# Mutating a minibinder against an archaeal response regulatory domain

The target was an archaeal response regulatory domain-containing protein, possibly a single domain of it. Its site centered on an exposed helix, covered by the second and third helices of a 65-residue minibinder.

Target sequence: MEHGCEERVYNFLLQDERVMPGRSQTLVAGTSDLFLQSRITELAVSLGVAAYFAADSAGLKRQVTPDTVLVVLDLSDPDYDPFEAARDMKGAWPSLQILGFFPHVKAELRTQGERAGVDVIVPNSKFLETLKKVLEQEVRPPE

Starting binder: SIEEEDREYREAVAELEELAKKVKDPSIRSELSELIDFFKKLKPGTPDQKNAFKIILKLIKKYKQ

This is the structural model for those sequences.
């Protein structure tokens, strides 16, 4: 069977991905909403930022690097605990900026986010506008 | 190869575009059309295209049933 050959080709492709010239800042987002993932990606690309997505706290934490300028959390996500994720990431990366969003009818999520160390918290209707503003501030554009 | 991956990407975008035409909700159809225009602009061999490819495949699965 050719499993070993496929592994070598696969590893080579991953190596190619990491040989990209230049440096790219990243964001990491904890949302499973595919339209939202697409809009986050579109905005990030427009600002020269690579967007990555994760489904749980371990995945979010694993994707954060020194080039990560922002973590984005859906505070009402049913698939993981966003407050535990925020606390874990702030514990590992105390300077990391975290933006959270929530449905406005669930106002208690704002308070829980604040207690978990989320730096910027906005209702869903303000999320994309706020994301753009925060990314523009965190990216190094003035040079 | 980068060329083969780009071909697969372009085929996926085209499939999503065909599925979007069948979506009955006009606001969803309009949003998919805007996203597809964005996906078409992504360059081969970039992390952006690879990341978008993952999203496109999930969108296809969702709307293909």
């Amino acid at each position: 069977m050719e499993h070993g050959c496929e592994e070598r080709v696969y590893n080579f492709l991953l190596q190619d991905e990491r040989v990209m010239p230049g440096r790219s800042q990243t964001l990491v987002a904890g949302t499973s909403d595919l339209f939202l993932q697409s809009r986050i990606t579109e905005l990030a690309v427009s600002l020269g930022v690579a967007a990555y997505f994760a489904a749980d706290s371990a995945g979010l934490k694993r994707q954060v690097t020194p080039d990560t300028v922002l973590v984005v959390l859906d505070l009402s996500d049913p698939d993981y605990d966003p407050f535990e994720a925020a606390r874990d990431m702030k514990g590992a990366w105390p300077s990391l900026q975290i933006l959270g969003f929530f449905p406005h009818v669930k106002a208690e999520l704002r308070t829980q986010g604040e207690r978990a160390g989320v730096d910027v918290i906005v209702p869903n209707s303000k999320f994309l506008e706020t994301l753009k503003k925060v990314l523009e501030q965190e990216v190094r554009p003035p040079e | 190869s980068i060329e083969e991956e780009d071909r697969e990407y372009r085929e996926a975008v085209a499939e999503l575009e065909e599925l979007a035409k069948k979506v009955k909700d006009p606001s969803i159809r309009s949003e998919l059309s805007e996203l597809i225009d964005f996906f078409k602009k992504l360059k081969p061999g970039t992390p952006d295209q690879k990341n978008a490819f993952k999203i496109i495949l999930k969108l296809i699965k969702k709307y293909k049933q």

Initially, binder Ile28, Glu31, Leu32, Leu35 and Tyr63 surrounded target Phe35, while binder Glu31 and Glu34 formed salt bridges with target Arg39. Every structure and binding effect described here was computed rather than measured.

## Step 1: Glu34→Phe + Asn51→His + Lys58→Arg

The predicted grip of this variant loosened sharply from the start. Binder Glu34 had paired with target Arg39, Asn51 had grazed target Ala51 and Tyr52, and Lys58 had rested on target Leu34. Losing the salt bridge may have hurt, but no reliable complex emerged and no single mutation could be blamed. The starting design stayed.

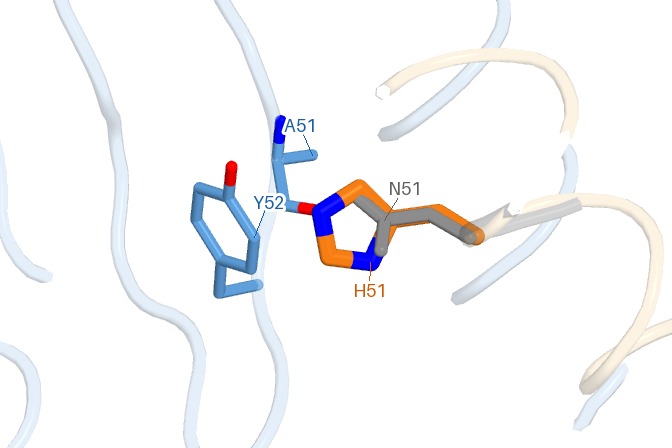
Asn51→His overlaid on the earlier pose, with the old side chain gray, the new one orange, and target Ala51 and Tyr52 blue. Each close-up shows one of several predicted models, with close polar atoms joined by dashes; some don't hold up in repeat predictions, and the text doesn't count them.

## Step 2: Phe38→Tyr

With Phe38→Tyr, predicted recognition was far poorer than in the starting design, which was retained. Binder Phe38, on helix 2, had lain across target Thr41, Glu42 and Val45. The variant could not be placed reliably, but tyrosine adds only a hydroxyl, which may have lacked room or a hydrogen-bond partner.

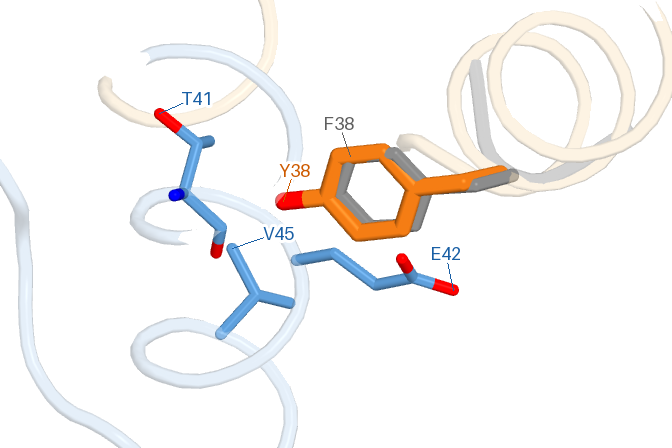
Phe38→Tyr overlaid on the earlier pose, beside target Thr41, Glu42 and Val45.

## Step 3: Phe38→Leu

Once Phe38→Leu was introduced, the binder was predicted to bind much more loosely, and the mutation was dropped. No dependable pose remained. Leucine is hydrophobic but smaller and branched, suggesting that the target patch from Thr41 to Val45 needed the broad, flat face of phenylalanine.

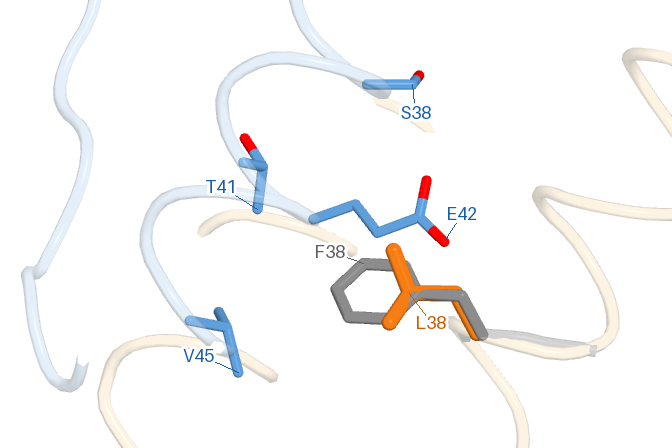
Phe38→Leu overlaid on the earlier pose, beside target Ser38, Thr41, Glu42 and Val45.

## Step 4: Leu35→Phe

For Leu35→Phe, the predicted strength of binding grew, making this the best design so far. Like the leucine, the new ring on helix 2 lay against target Phe35, Ser38 and Arg39. Nearby, binder Leu59 gained contact with target Phe35, while binder Ile55 lost target Ser38. The larger ring probably filled the space better, and it suits both an aromatic neighbor and the flat end of an arginine.

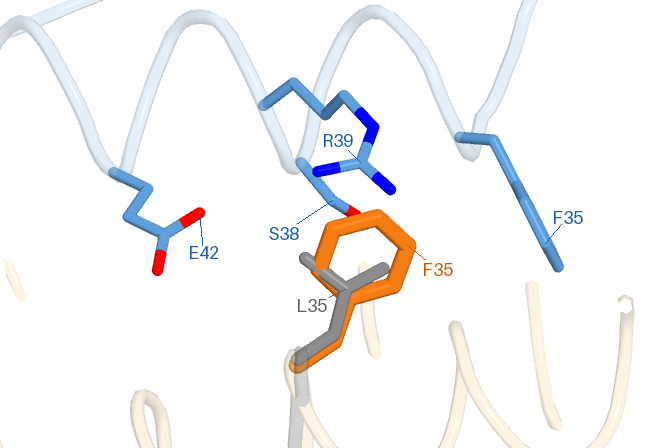
Leu35→Phe beside target Phe35, Ser38, Arg39 and Glu42.

## Step 5: Ile28→Met + Phe35→Trp + Asp48→Glu

The modelled grip loosened greatly relative to the best design so far, and the variant was discarded. Binder Ile28 and Phe35 had both touched target Phe35, and binder Asp48 had met target Val45. Tryptophan may have overfilled the space that phenylalanine fitted, though three simultaneous changes and an uncertain pose left this unproven.

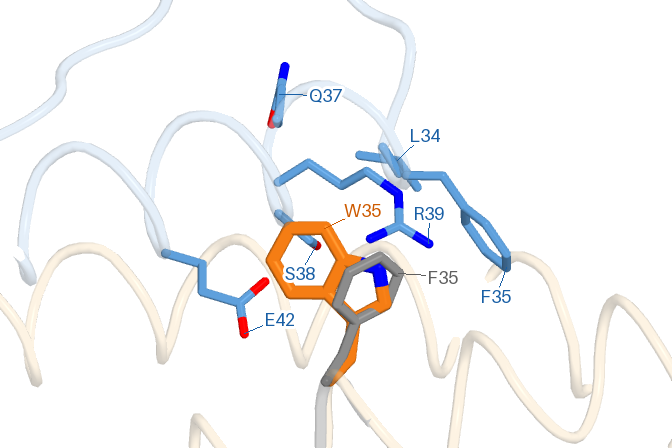
Phe35→Trp overlaid on the earlier pose, near target Phe35, Ser38 and Arg39.

## Step 6: Glu31→Asp + Phe38→Leu + Ile55→Ser

Computed recognition was much poorer than in the step 4 design, which stood. No trustworthy complex was found. Phe38→Leu had already been damaging alone. In addition, the shorter binder Asp31 might have struggled to reach target Arg39, and serine removed most of the bulk that binder Ile55 had set against target Gln37.

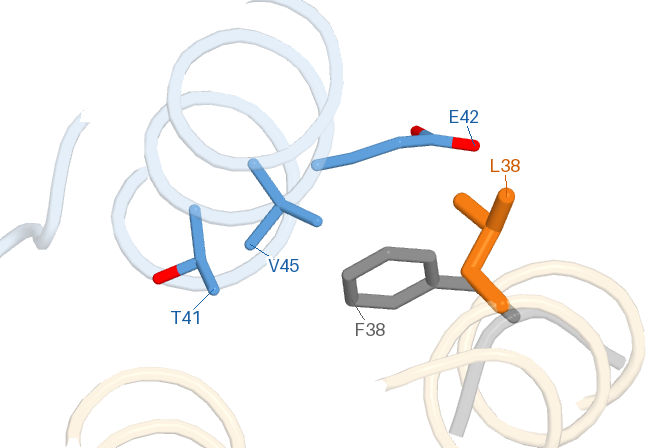
Phe38→Leu overlaid on the earlier pose, beside target Thr41, Glu42 and Val45.

## Step 7: Ile55→Tyr

With Ile55→Tyr in place, the binder was expected to hold the target far more loosely, so isoleucine stayed. On helix 3, it had nestled against target Gln37. A long, rigid tyrosine plausibly crowded the target helix, although the variant's placement was too uncertain to confirm a clash.

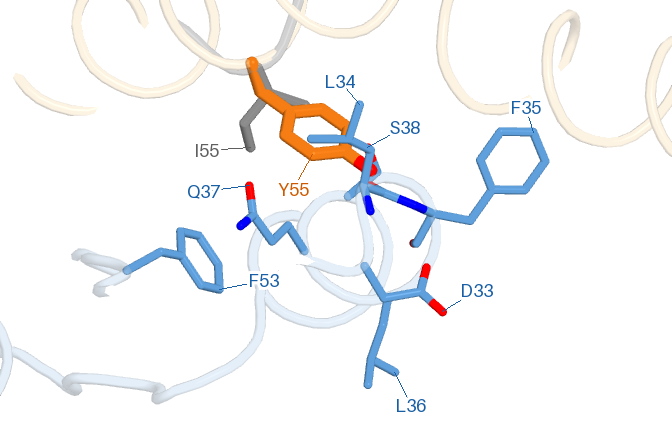
Ile55→Tyr overlaid on the earlier pose, near target Leu34, Gln37, Ser38 and Phe53.

## Step 8: Ile28→Met + Phe38→Pro + Lys62→Arg

Predicted binding strength shrank drastically, and none of these mutations was kept. Binder Ile28 had flanked target Phe35, whereas Lys62 had only brushed target Leu34. With no credible pose to inspect, proline was the likeliest cause: it removed the sensitive binder Phe38 ring and, lacking a backbone amide hydrogen, could have distorted helix 2.

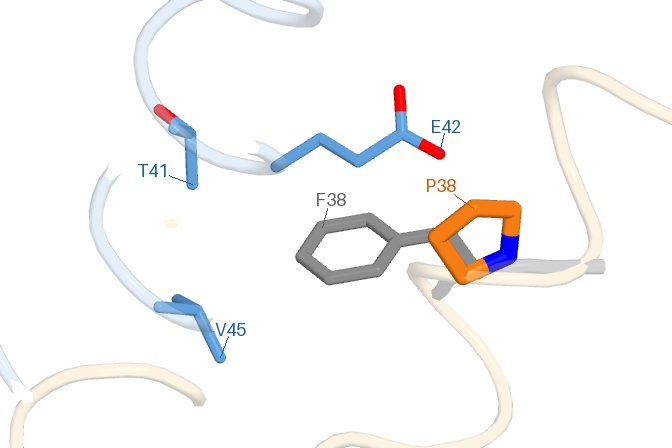
Phe38→Pro overlaid on the earlier pose, beside target Thr41, Glu42 and Val45.

## Step 9: Phe38→Leu + Leu42→Tyr + Leu59→Tyr

This variant's computed grip slackened severely, and it was set aside. Binder Leu42, in a loop, had skimmed target Val45, and Leu59 had sat against target Leu34 and Phe35. The new contacts were unresolved. The tyrosines may have been too bulky, but Phe38→Leu alone could have explained the loss.

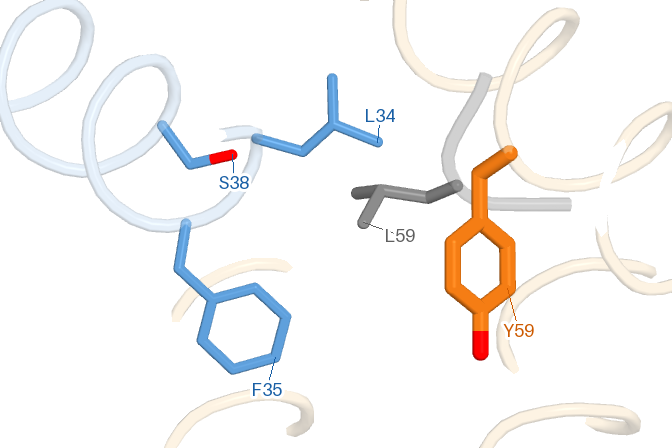
Leu59→Tyr overlaid on the earlier pose, beside target Leu34, Phe35 and Ser38.

## Step 10: Glu34→Asp + Phe35→Trp + Asn51→Ser

Predicted recognition fell far below that of the best design so far, which remained unchanged. In that design, binder Asn51 hydrogen-bonded to the backbone of target Ala51 and touched target Tyr52. Shortening binder residues 34 and 51 could have weakened the salt bridge to target Arg39 and this hydrogen bond, while tryptophan again risked crowding. No reliable structure distinguished these possibilities.

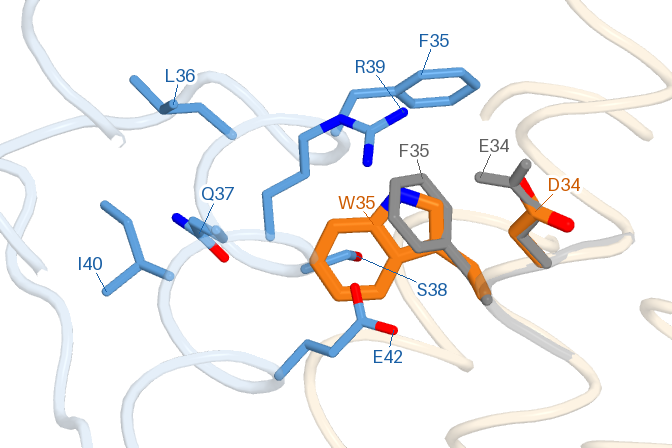
Phe35→Trp + Glu34→Asp overlaid on the earlier pose, near target Phe35, Ser38, Arg39 and Glu42.

## Step 11: Phe35→Asp + Phe39→Tyr + Lys58→Leu

Carrying these mutations, the binder was predicted to attach far more weakly, and it went no further. Binder Phe39 had scarcely reached target Ser38, and Lys58 had leaned on target Leu34. The complex was ill defined, but aspartate was the main suspect, since burying a charge in place of the binder Phe35 ring would be costly.

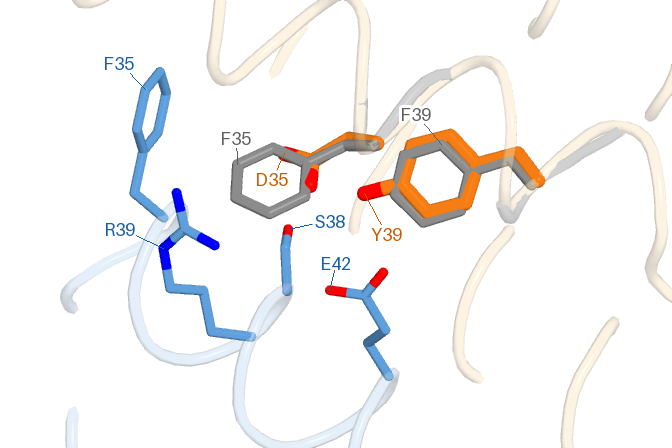
Phe35→Asp + Phe39→Tyr overlaid on the earlier pose, beside target Phe35, Ser38, Arg39 and Glu42.

## Step 12: Ile28→Val + Glu31→Asp + Asn51→Ala

Modelled binding strength dropped steeply, leaving the step 4 design in place. No convincing pose was obtained. All three mutations shortened side chains, which may have thinned the packing around target Phe35, strained a salt bridge to target Arg39 and removed the hydrogen bond to target Ala51.

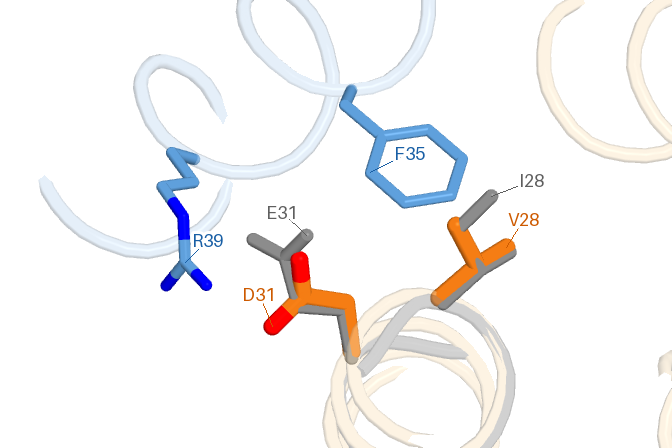
Glu31→Asp + Ile28→Val overlaid on the earlier pose, beside target Phe35 and Arg39.

## Step 13: Ile2→Leu + Asp48→Ser + Lys58→Gln

The predicted grip tightened, and this variant became the best design so far. On helix 3, binder Asp48 had pressed on target Val45, whereas Ser48 only grazed target Val45, Val49 and Ala50. Binder Gln58 kept the contact with target Leu34, and position 2 had no steady contact before or after. These contacts did not explain the gain. Removing a negative charge near target Glu17 might have helped, but that change was not tested alone.

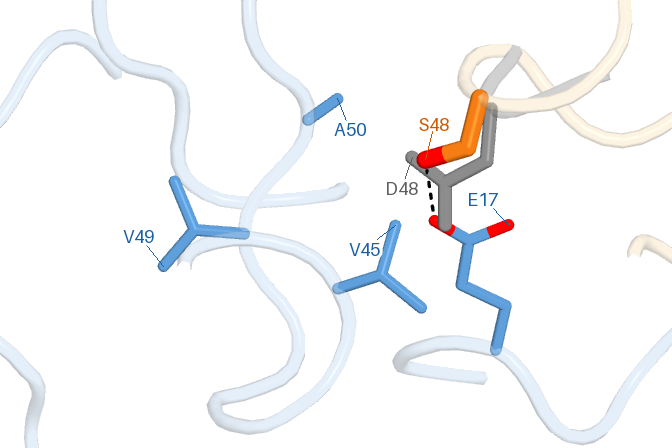
Asp48→Ser with the old binder overlaid on the new pose, beside target Glu17, Val45, Val49 and Ala50.

## Step 14: Glu3→Gln + Glu34→Ile + Lys43→Leu

Here, predicted recognition was poorer than in the step 13 design, which was kept. Binder Gln3 removed a like-charge pairing with target Glu7, and loop residue 43 lost a faint contact with target Leu13. Binder Ile34 gave up the salt bridge to target Arg39 and merely brushed target Glu42. That lost bridge probably outweighed any relief from repulsion.

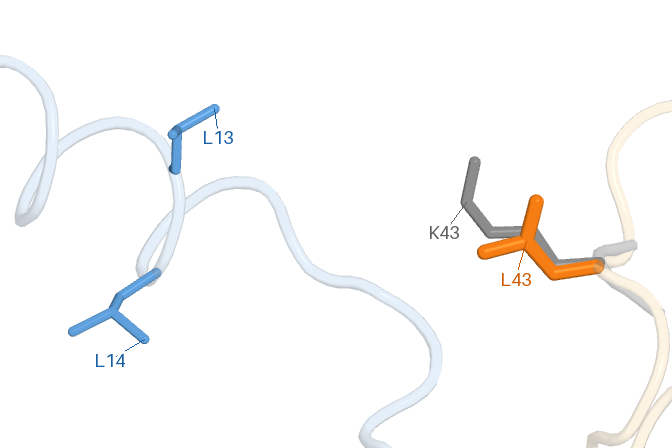
Lys43→Leu beside target Leu13 and Leu14.

## Step 15: Pro47→His

Once Pro47→His was made, the binder was predicted to bind more loosely, so proline was retained. At the start of helix 3, proline had lightly touched target Glu17, Ala50 and Tyr52. Histidine met the latter two more fully, but binder Asn51 lost target Tyr52 and binder Ile55 lost target Phe53. The larger residue may have gained local contact by unsettling the rest of the helix.

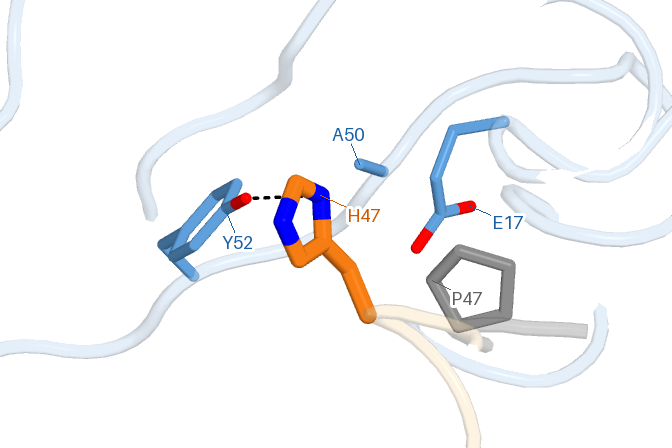
Pro47→His beside target Glu17, Ala50 and Tyr52.

## Step 16: Asp37→Glu + Asn51→Thr + Gln58→Lys

For this variant, computed binding strength grew, and all three mutations were kept. Binder Thr51 preserved the hydrogen bond to the target Ala51 backbone and lay against target Phe53 instead of Tyr52. The restored binder Lys58 still met target Leu34, and position 37 had no steady contact in either form. Binder Ile55 lost target Phe53, and binder Tyr63 lost target Phe35. Threonine, offering both a hydroxyl and a methyl group, plausibly suited this target strand, although its contribution was not isolated.

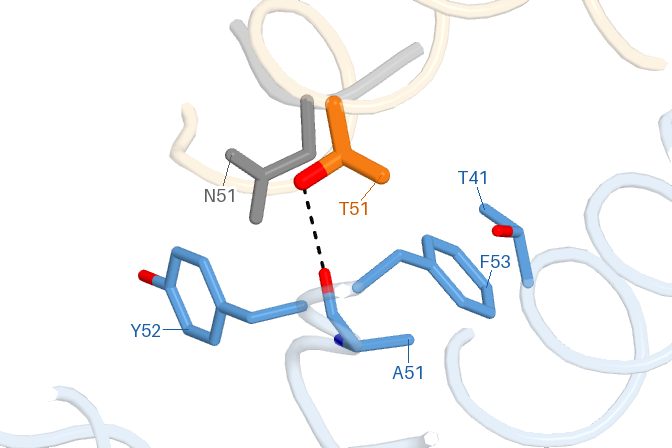
Asn51→Thr beside target Thr41, Ala51, Tyr52 and Phe53.

## The final design and what the predictions favored

The step 16 design was the best overall, predicted to bind far better than the start in a confidently modelled complex. It carried Ile2→Leu + Leu35→Phe + Asp37→Glu + Asp48→Ser + Asn51→Thr.

Final binder: SLEEEDREYREAVAELEELAKKVKDPSIRSELSEFIEFFKKLKPGTPSQKTAFKIILKLIKKYKQ

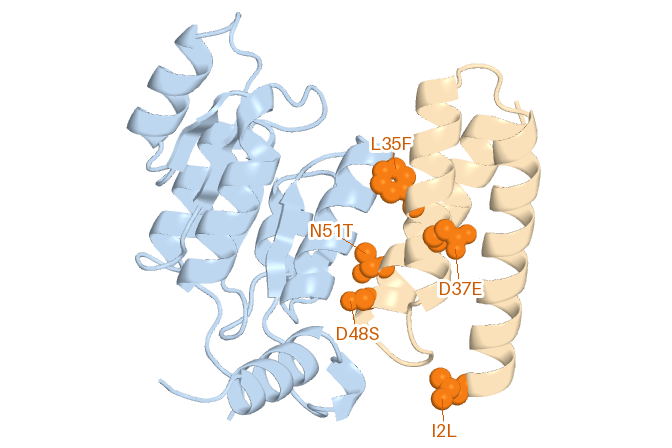
The final complex, with the target pale blue, the binder pale orange and side chains differing from the start as orange spheres.

The predictions favored two phenylalanines on binder helix 2: position 35 against target Phe35, Ser38 and Arg39, and position 38 across target Thr41, Glu42 and Val45. Hydrophobic binder Ile28, Leu32 and Leu59 enclosed target Phe35, while glutamates at binder 31 and 34 paired with target Arg39. On helix 3, the favored design had a small neutral residue at 48, a hydrogen-bonding residue at 51 facing the target Ala51 backbone, isoleucine at 55 against target Gln37, and a long side chain at 58 over target Leu34.

Single mutations argued against tyrosine or leucine at binder 38, tyrosine at 55 and histidine at 47. Combined mutations argued, less conclusively, against tryptophan or aspartate at 35, proline at 38, and shortening either glutamate or removing the charge at 34.